# A 70-residue minibinder against a polysaccharide deacetylase family protein from Bacillaceae

The target is a polysaccharide deacetylase family protein from Bacillaceae; enzymes of this family remove acetyl groups from carbohydrate polymers. Every structure and every outcome below was computed by a prediction model, and none has been confirmed by experiment.

Target sequence: MSDGVEVNFNSNEGWSRLPGKTGCVLLTFDDGPGRQTADIVSILNHYDVKGLFFWQGHLLHHKRPFQNLLQSGHEIGTHAHQHVDLTRLKPEHVRYQLFTGKRELERLTGQKISYFRPPYGKINTTVRTVASELELTTVLWNISSYDWDPHMTAETIVERAANAGTNSIVLLHERKVTVQALPRLIESLRANGRHLLSRSDRLPFS

Starting binder sequence: MITEEEFIEKAFKLFKEKLGEKAKGITFERFRKKAKDIIKFFGLEDKIEYFGDDELETFVDALSFILIKR

The predicted pose of the binder on its target:
């Protein structure tokens, strides 16, 4: 986790915000699949809010229900195969992580996987080059919820993330406290005048 | 369940089969060395025994992505 409240990446590293004419906020969820996935999907469906989930290839198996997520209009990208700092790997190891993470998701879901988020948000020229070779769009974030911090409550998570501006990409994780925060986070973003990307919308990264 | 060496042998056979002439010049020992590096570095030893045909194919394709430039 390399997040603060507002995070600034270099513009050539990937999308830290939605394209400027989008007018929405996108909620994203790292480090699944896991036990909280179904509850997160249920909440997002109730509010008609699209989620983009970045899943680790090594965590995939038949007992992780993904079909409802996909049928509901949510999207999945790769969080590489394992959660390692890709910038510390030699090129051949970067190639393994990105290829395998992408391929395992495609096999499981039957869909082309087009989105990638680097573990820890750490990316360098080698990682960008390999992602480009694999036709992966790198999606970063500008707003961190801090839901990974064991000291955070659902209330403080909402307080931090509900201040997201238009075109924000919000980093969340698949944690129990995230499930607890998510309804109020959505309601607060909307009360603050933000549109959240709907499940029927396409992701605007092109 | 298969041993790591049996897995690597099967992977090399599939690699040659899928890549044909593109695999020319890639010896078993070169392939094996790369495969073992990946398995060890990423801690796959305990998982290899449970790999089926799908995991074998993904591993082969990943090794191809490493060994054969686009």
């Amino acid at each position: 986790m390399s997040d603060g409240v507002e995070v600034n990446f270099n513009s050539n590293e990937g999308w830290s915000r939605l394209p400027g004419k989008t007018g929405c906020v996108l909620l994203t969820f790292d480090d699944g699949p896991g036990r909280q996935t179904a509850d997160i999907v249920s909440i997002l469906n109730h509010y008609d809010v699209k989620g983009l989930f970045f899943w680790q290839g090594h965590l995939l198996h038949h007992k992780r229900p993904f079909q409802n997520l996909l049928q509901s209009g949510h999207e999945i990208g790769t969080h590489a195969h394992q959660h390692v700092d890709l910038t510390r790997l030699k090129p051949e190891h970067v190639r393994y992580q990105l290829f395998t993470g992408k391929r395992e998701l495609e096999r499981l879901t039957g869909q082309k996987i087009s989105y990638f988020r680097p573990p820890y948000g750490k990316i360098n020229t080698t990682v960008r080059t390999v992602a480009s070779e694999l036709e992966l769009t790198t999606v970063l974030w500008n707003i961190s919820s801090y839901d990974w911090d064991p000291h955070m409550t659902a209330e403080t998570i909402v307080e931090r993330a509900a201040n997201a501006g238009t075109n924000s990409i919000v980093l969340l994780h698949e944690r129990k406290v995230t499930v607890q925060a998510l309804p109020r986070l959505i309601e607060s973003l909307r009360a603050n005048g933000r549109h959240l990307l709907s499940r029927s919308d396409r992701l605007p990264f092109s | 369940m298969i041993t790591e060496e049996e897995f690597i042998e099967k992977a090399f056979k599939l690699f040659k089969e899928k890549l044909g002439e593109k695999a020319k010049g890639i010896t078993f020992e070169r392939f094996r060395k790369k495969a073992k590096d990946i398995i060890k570095f990423f801690g796959l030893e305990d998982k290899i025994e449970y790999f089926g045909d799908d995991e074998l194919e993904t591993f082969v394709d990943a090794l191809s992505f490493i060994l054969i430039k686009r």

The starting design sat on the target mainly through its helices 2 and 4. From helix 2, the binder's Phe42 packed on target residues Gln82, Leu89, His93, Tyr96 and Gln97, while Lys34 paired with Glu92 and Asp37 with Lys90. From helix 4, the binder's Phe65 packed on Arg95, Phe99, Val130 and Leu134, Asp61 formed a salt bridge with Arg103, and Thr58 hydrogen-bonded to Glu104 and Arg107. The surface was thus a mix of greasy patches and charged residues of both signs. Each variant below was built on the best design so far.

1. Following Asp37→Gln/Lys47→Leu/Glu55→Asp, the target was predicted to be bound far worse than by the best design so far, here the starting design, which was kept. Asp37, on helix 2, had formed a salt bridge with the target's Lys90 and a hydrogen bond to His93. Lys47, on helix 3, came only marginally near His58, and Glu55, on helix 4, only marginally near Arg107. The variant had no reliably placed complex, so its new contacts could not be read. Glutamine carries no charge to pair with Lys90, which may have contributed, but the three substitutions could not be separated.

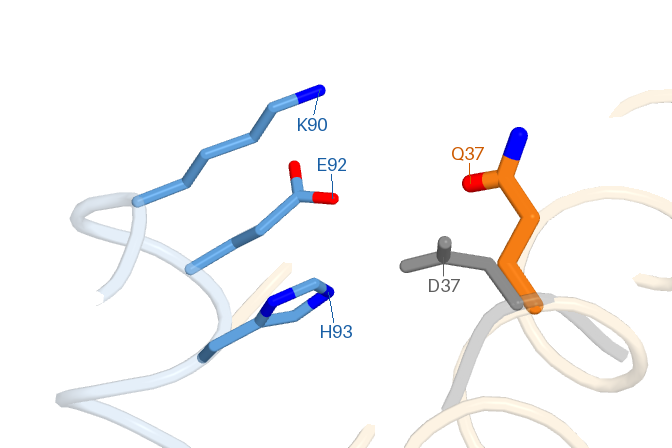
Asp37→Gln on the binder, old side chain gray and new one orange, with target residues Lys90, Glu92 and His93 in blue. Each close-up shows one of several predicted models, with close polar atoms joined by dashes; a bond that most other predictions lack is treated as absent in the text.

2. With Asp37→Ser in place, the best design so far was predicted to remain the better binder of the target, and it was retained. Serine kept the hydrogen bond to the target's His93 but lost the salt bridge with Lys90. The likely reason is charge: serine is polar but neutral, so it could replace only part of what aspartate did here.

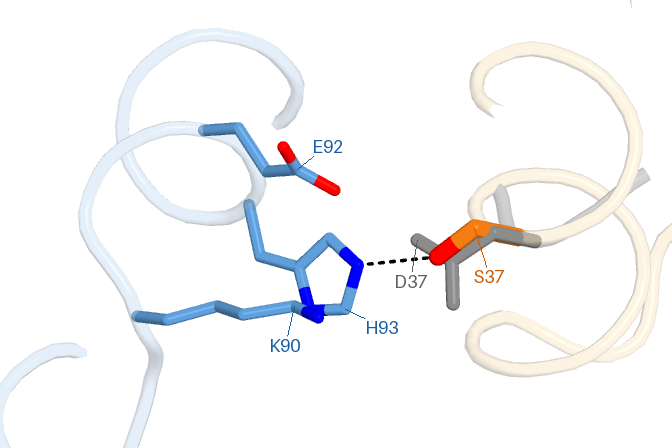
Asp37→Ser on the binder, with target residues Lys90, Glu92 and His93.

3. The likely effect of Asp37→His was that binding got much weaker, so the starting design still stood. The new side chain hydrogen-bonded to the target's His93 and also packed against it, yet the salt bridge with Lys90 was gone. Histidine cannot supply the negative charge that Lys90 had been paired with, and the added packing apparently did not make up for it.

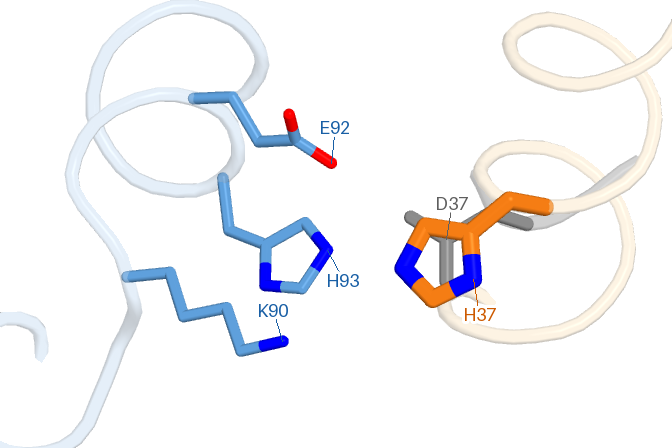
Asp37→His on the binder, with target residues Lys90, Glu92 and His93.

4. Entry type: variant. Change: Ile38→Glu/Asp54→Glu/Arg70→Gln. Predicted verdict: strongly destabilizing for binding; not carried forward. Ile38, on helix 2, had packed on the target's Tyr96. Asp54, at helix 4, had packed on Arg107 and hydrogen-bonded to it through its backbone, while Arg70, in the terminal loop, had no lasting contact. The model gave no trustworthy placement for the variant. Putting a charged glutamate where a greasy isoleucine met an aromatic ring is a plausible cause, though the trial did not isolate it.

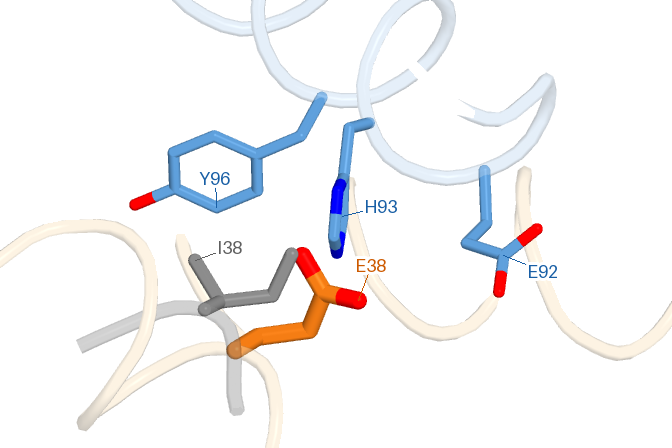
Ile38→Glu on the binder, with target residues Glu92, His93 and Tyr96.

5. Effect on predicted affinity, Lys34→Ala/Thr58→Leu/Ala62→Met: severely detrimental, and the starting design was kept. Lys34, on helix 2, had paired with the target's Glu92. Thr58, on helix 4, had packed on Thr100, Arg103 and Glu104 and hydrogen-bonded to Glu104 and Arg107; Ala62, one turn along, had packed on Tyr96 and Phe99. No dependable complex was predicted. Alanine and leucine cannot make the polar contacts of the residues they replaced, which may account for much of the loss, but the shares are unknown.

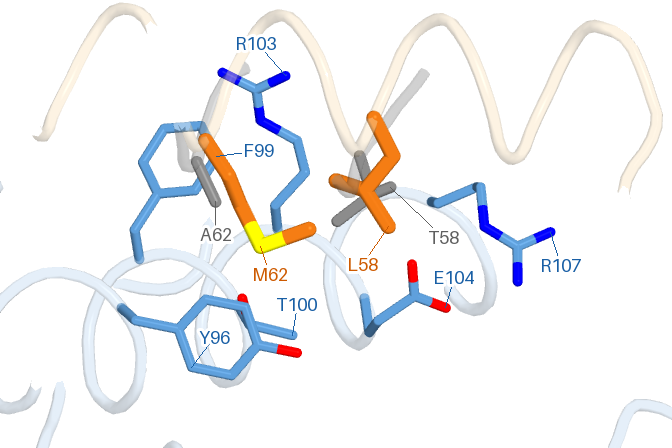
Thr58→Leu and Ala62→Met on the binder, with target residues Tyr96, Phe99, Thr100, Arg103, Glu104 and Arg107.

6. Following Ile38→Leu/Glu55→Arg/Phe59→Gln, the target was predicted to be bound worse than by the best design so far, which remained unchanged. Leucine at 38 still packed on the target's Tyr96. Glutamine at 59, on helix 4, also stayed against Tyr96 and added a hydrogen bond to it. Arginine at 55, however, brought a positive charge close to the target's Arg107, where glutamate had been. That repulsion is the likeliest culprit, although the loss of Phe59's aromatic ring could not be ruled out.

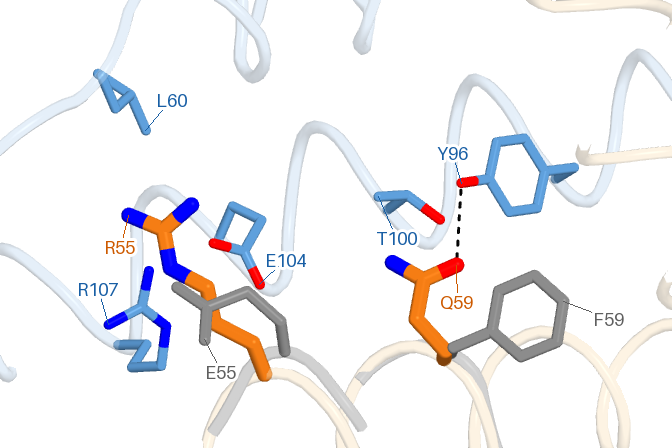
Glu55→Arg and Phe59→Gln on the binder, with target residues Leu60, Tyr96, Thr100, Glu104 and Arg107.

7. If Thr58→Tyr went ahead, the best design so far was predicted to be by far the better binder of the target, so the starting design was kept again. Threonine had been in contact with the target's Thr100, Arg103, Glu104 and Arg107. With tyrosine there, the complex could not be placed with confidence. As this was the only substitution, the loss belongs to it; the ring was probably too large for a spot that threonine filled closely.

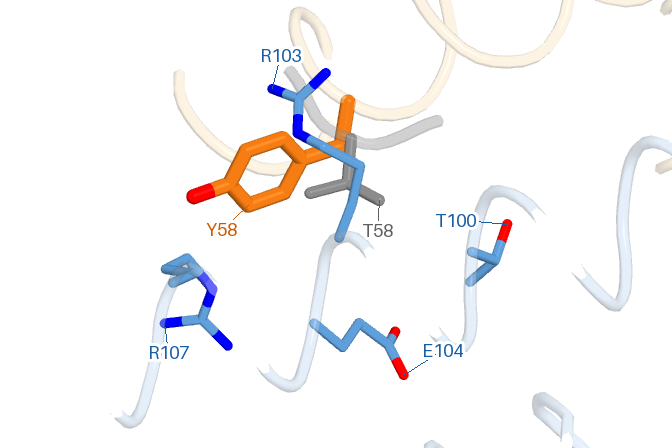
Thr58→Tyr on the binder, with target residues Thr100, Arg103, Glu104 and Arg107.

8. The likely effect of Lys47→Leu was that binding got weaker, and the substitution was dropped. Lys47 had only a marginal contact with the target's His58, and leucine had no lasting one. So slight a contact does not explain the result well, and the cause was left open.

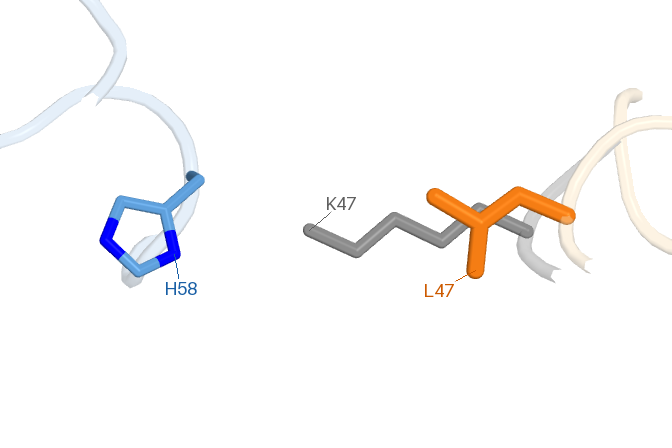
Lys47→Leu on the binder, with target residue His58.

9. Entry type: variant. Change: Val60→Ala. Predicted verdict: stabilizing for binding. It became the best design so far, and alanine at 60 was carried forward. Position 60 lies on helix 4 but touched no target residue steadily, either before or after. The contacts therefore do not explain the gain; any effect would have to be indirect.

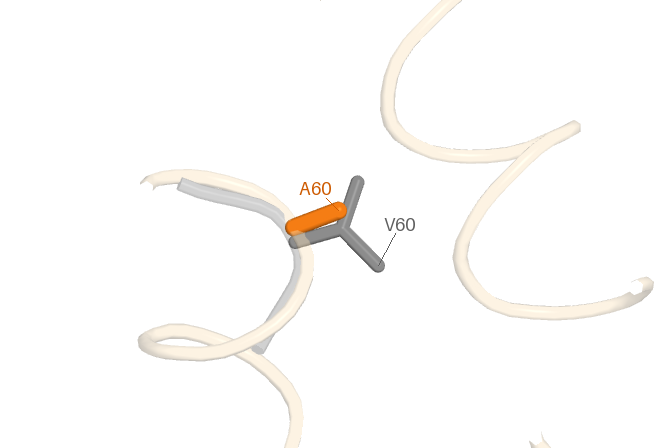
Val60→Ala on the binder, with no target residue close enough to be drawn.

10. Effect on predicted affinity, Phe42→Ser/Asp61→Leu/Ile66→Asp: severely detrimental, so the Val60→Ala design stayed in place. Serine at 42 kept the backbone hydrogen bond to the target's Gln82 and some packing on Tyr96, but lost Leu89, His93 and Gln97. Leucine at 61 still packed on Phe99 but gave up Arg103 and its salt bridge. Aspartate at 66, on helix 4, gained a salt bridge with Arg95 while sitting close to the like-charged Glu92. The simplest reading is that too much greasy surface and a well-placed charge went at once, with no way to rank the three.

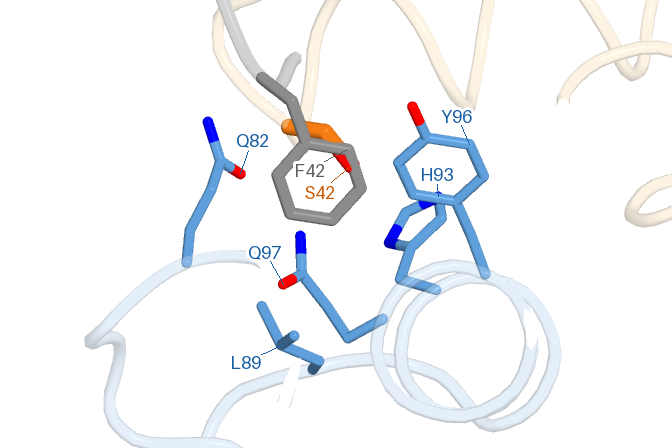
Phe42→Ser on the binder, with target residues Gln82, Leu89, His93, Tyr96 and Gln97.

11. Following Ile38→Tyr/Asp61→Glu/Arg70→Ala, the target was predicted to be bound far worse than by the best design so far, and none of the three was kept. Glutamate at 61 held all of aspartate's contacts, with the target's Phe99 and Arg103, and position 70 touched nothing before or after. Tyrosine at 38 kept Tyr96 and added a hydrogen bond to Thr100. Around it, though, Phe42 lost its backbone hydrogen bond to Gln82 and its packing on His93, and Phe59 lost Tyr96. The bulkier tyrosine may have displaced these neighbors, but that remains a guess.

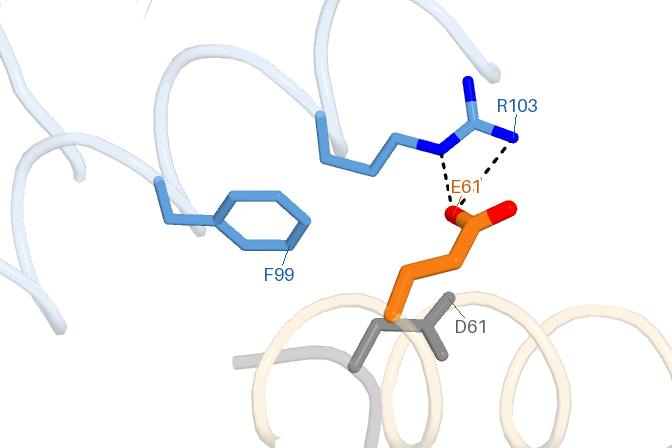
Asp61→Glu on the binder, with target residues Phe99 and Arg103.

12. If Asp37→Ser/Phe41→Val/Phe51→Tyr went ahead, the best design so far was predicted to be outperformed as a binder of the target. All three were carried forward on top of Val60→Ala. Serine at 37 again kept His93 and lost Lys90. Valine at 41, on helix 2, still packed on the target's His93 but no longer on Leu89, and position 51, in a loop, touched nothing before or after. The contacts shrank overall, so they do not explain the gain. Asp37→Ser alone had been predicted to weaken the starting design, so the credit cannot simply go to it.

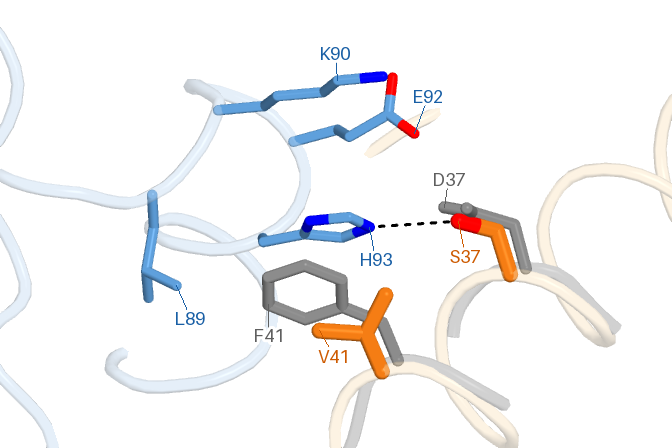
Asp37→Ser and Phe41→Val on the binder, with target residues Leu89, Lys90, Glu92 and His93.

13. The likely effect of Thr3→Ser/Ile26→Val/Lys40→Ser was that binding got neither stronger nor weaker, and the best design so far was left as it was. Positions 3 and 26 are in loops and 40 is on helix 2; none had a steady target contact, old or new. Small changes away from the interface would be expected to matter little.

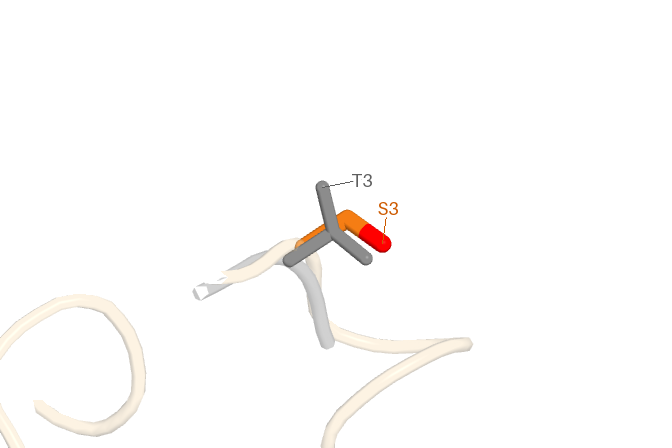
Thr3→Ser on the binder, with no target residue close enough to be drawn.

14. Entry type: variant. Change: Asp54→Glu. Predicted verdict: neutral for binding, and aspartate was retained. Both side chains packed on the target's Arg107. Glutamate is longer but carries the same negative charge, which probably suits a positive neighbor equally well.

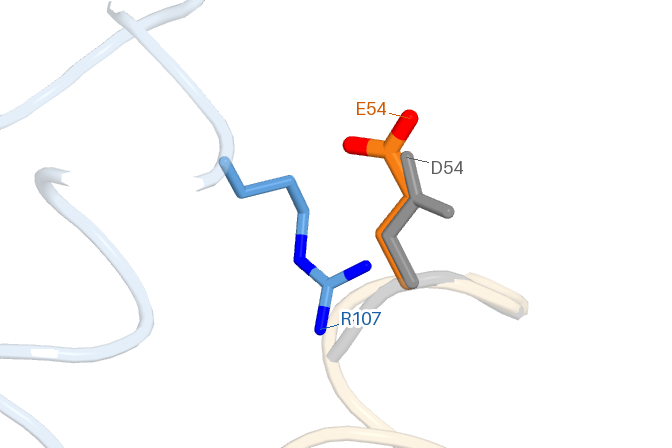
Asp54→Glu on the binder, with target residue Arg107.

15. Effect on predicted affinity, Thr58→Leu/Phe65→Lys/Lys69→Glu: severely detrimental, and all three were discarded. Leucine at 58 packed on the target's Arg103, Glu104 and Arg107 but lost both hydrogen bonds. Lysine at 65, on helix 4, kept some packing on Arg95 and Phe99 but lost Val130, Leu134 and the backbone hydrogen bond to Arg95. Position 69 had only a marginal contact with Arg95 either way. A positive lysine suits a greasy patch beside an arginine poorly, which may be the main reason, though the trial did not isolate it.

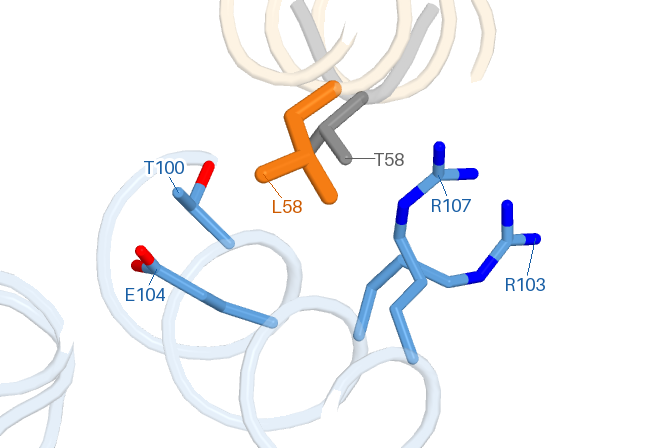
Thr58→Leu on the binder, with target residues Thr100, Arg103, Glu104 and Arg107.

The overall best was therefore the starting design with Asp37→Ser, Phe41→Val, Phe51→Tyr and Val60→Ala, predicted to bind far better than the start.

Final binder sequence: MITEEEFIEKAFKLFKEKLGEKAKGITFERFRKKAKSIIKVFGLEDKIEYYGDDELETFADALSFILIKR

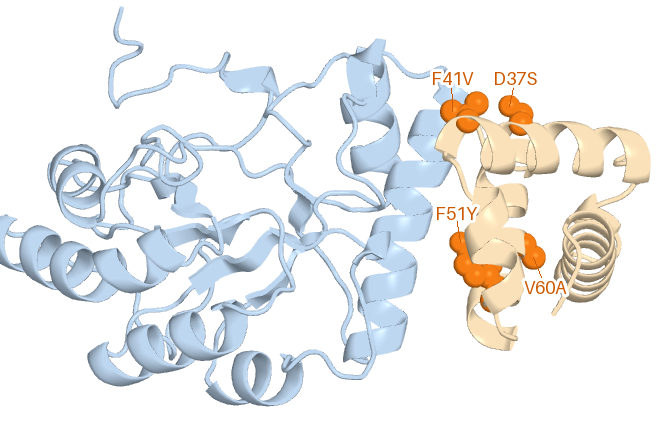
The whole final complex, target pale blue and binder pale orange, with the side chains that differ from the start as orange spheres.

What this target wants, as far as the predictions go, is a greasy core flanked by matched charges. They favor large aromatic side chains at binder positions 42 and 65, facing Leu89, His93 and Tyr96 on one side and Phe99, Val130 and Leu134 on the other. A greasy residue of modest size fits position 38, against Tyr96; glutamate and tyrosine there both appeared in variants with large losses, though never alone. Position 58 favors threonine: tyrosine failed by itself, and leucine failed twice in company. An acidic residue suits position 61, opposite Arg103, and position 54, beside Arg107, where aspartate and glutamate were predicted to be equivalent. Lysine at 34 pairs with Glu92 and is best left alone, although its removal was tried only in a group. Position 37 depends on its surroundings: aspartate was favored in the starting design, yet serine is part of the best one. The predictions advise against positive charge near Arg107, and against polar or charged replacements in the greasy core. Residues out of reach of the target still deserve attention, since Val60→Ala was predicted to help without touching it.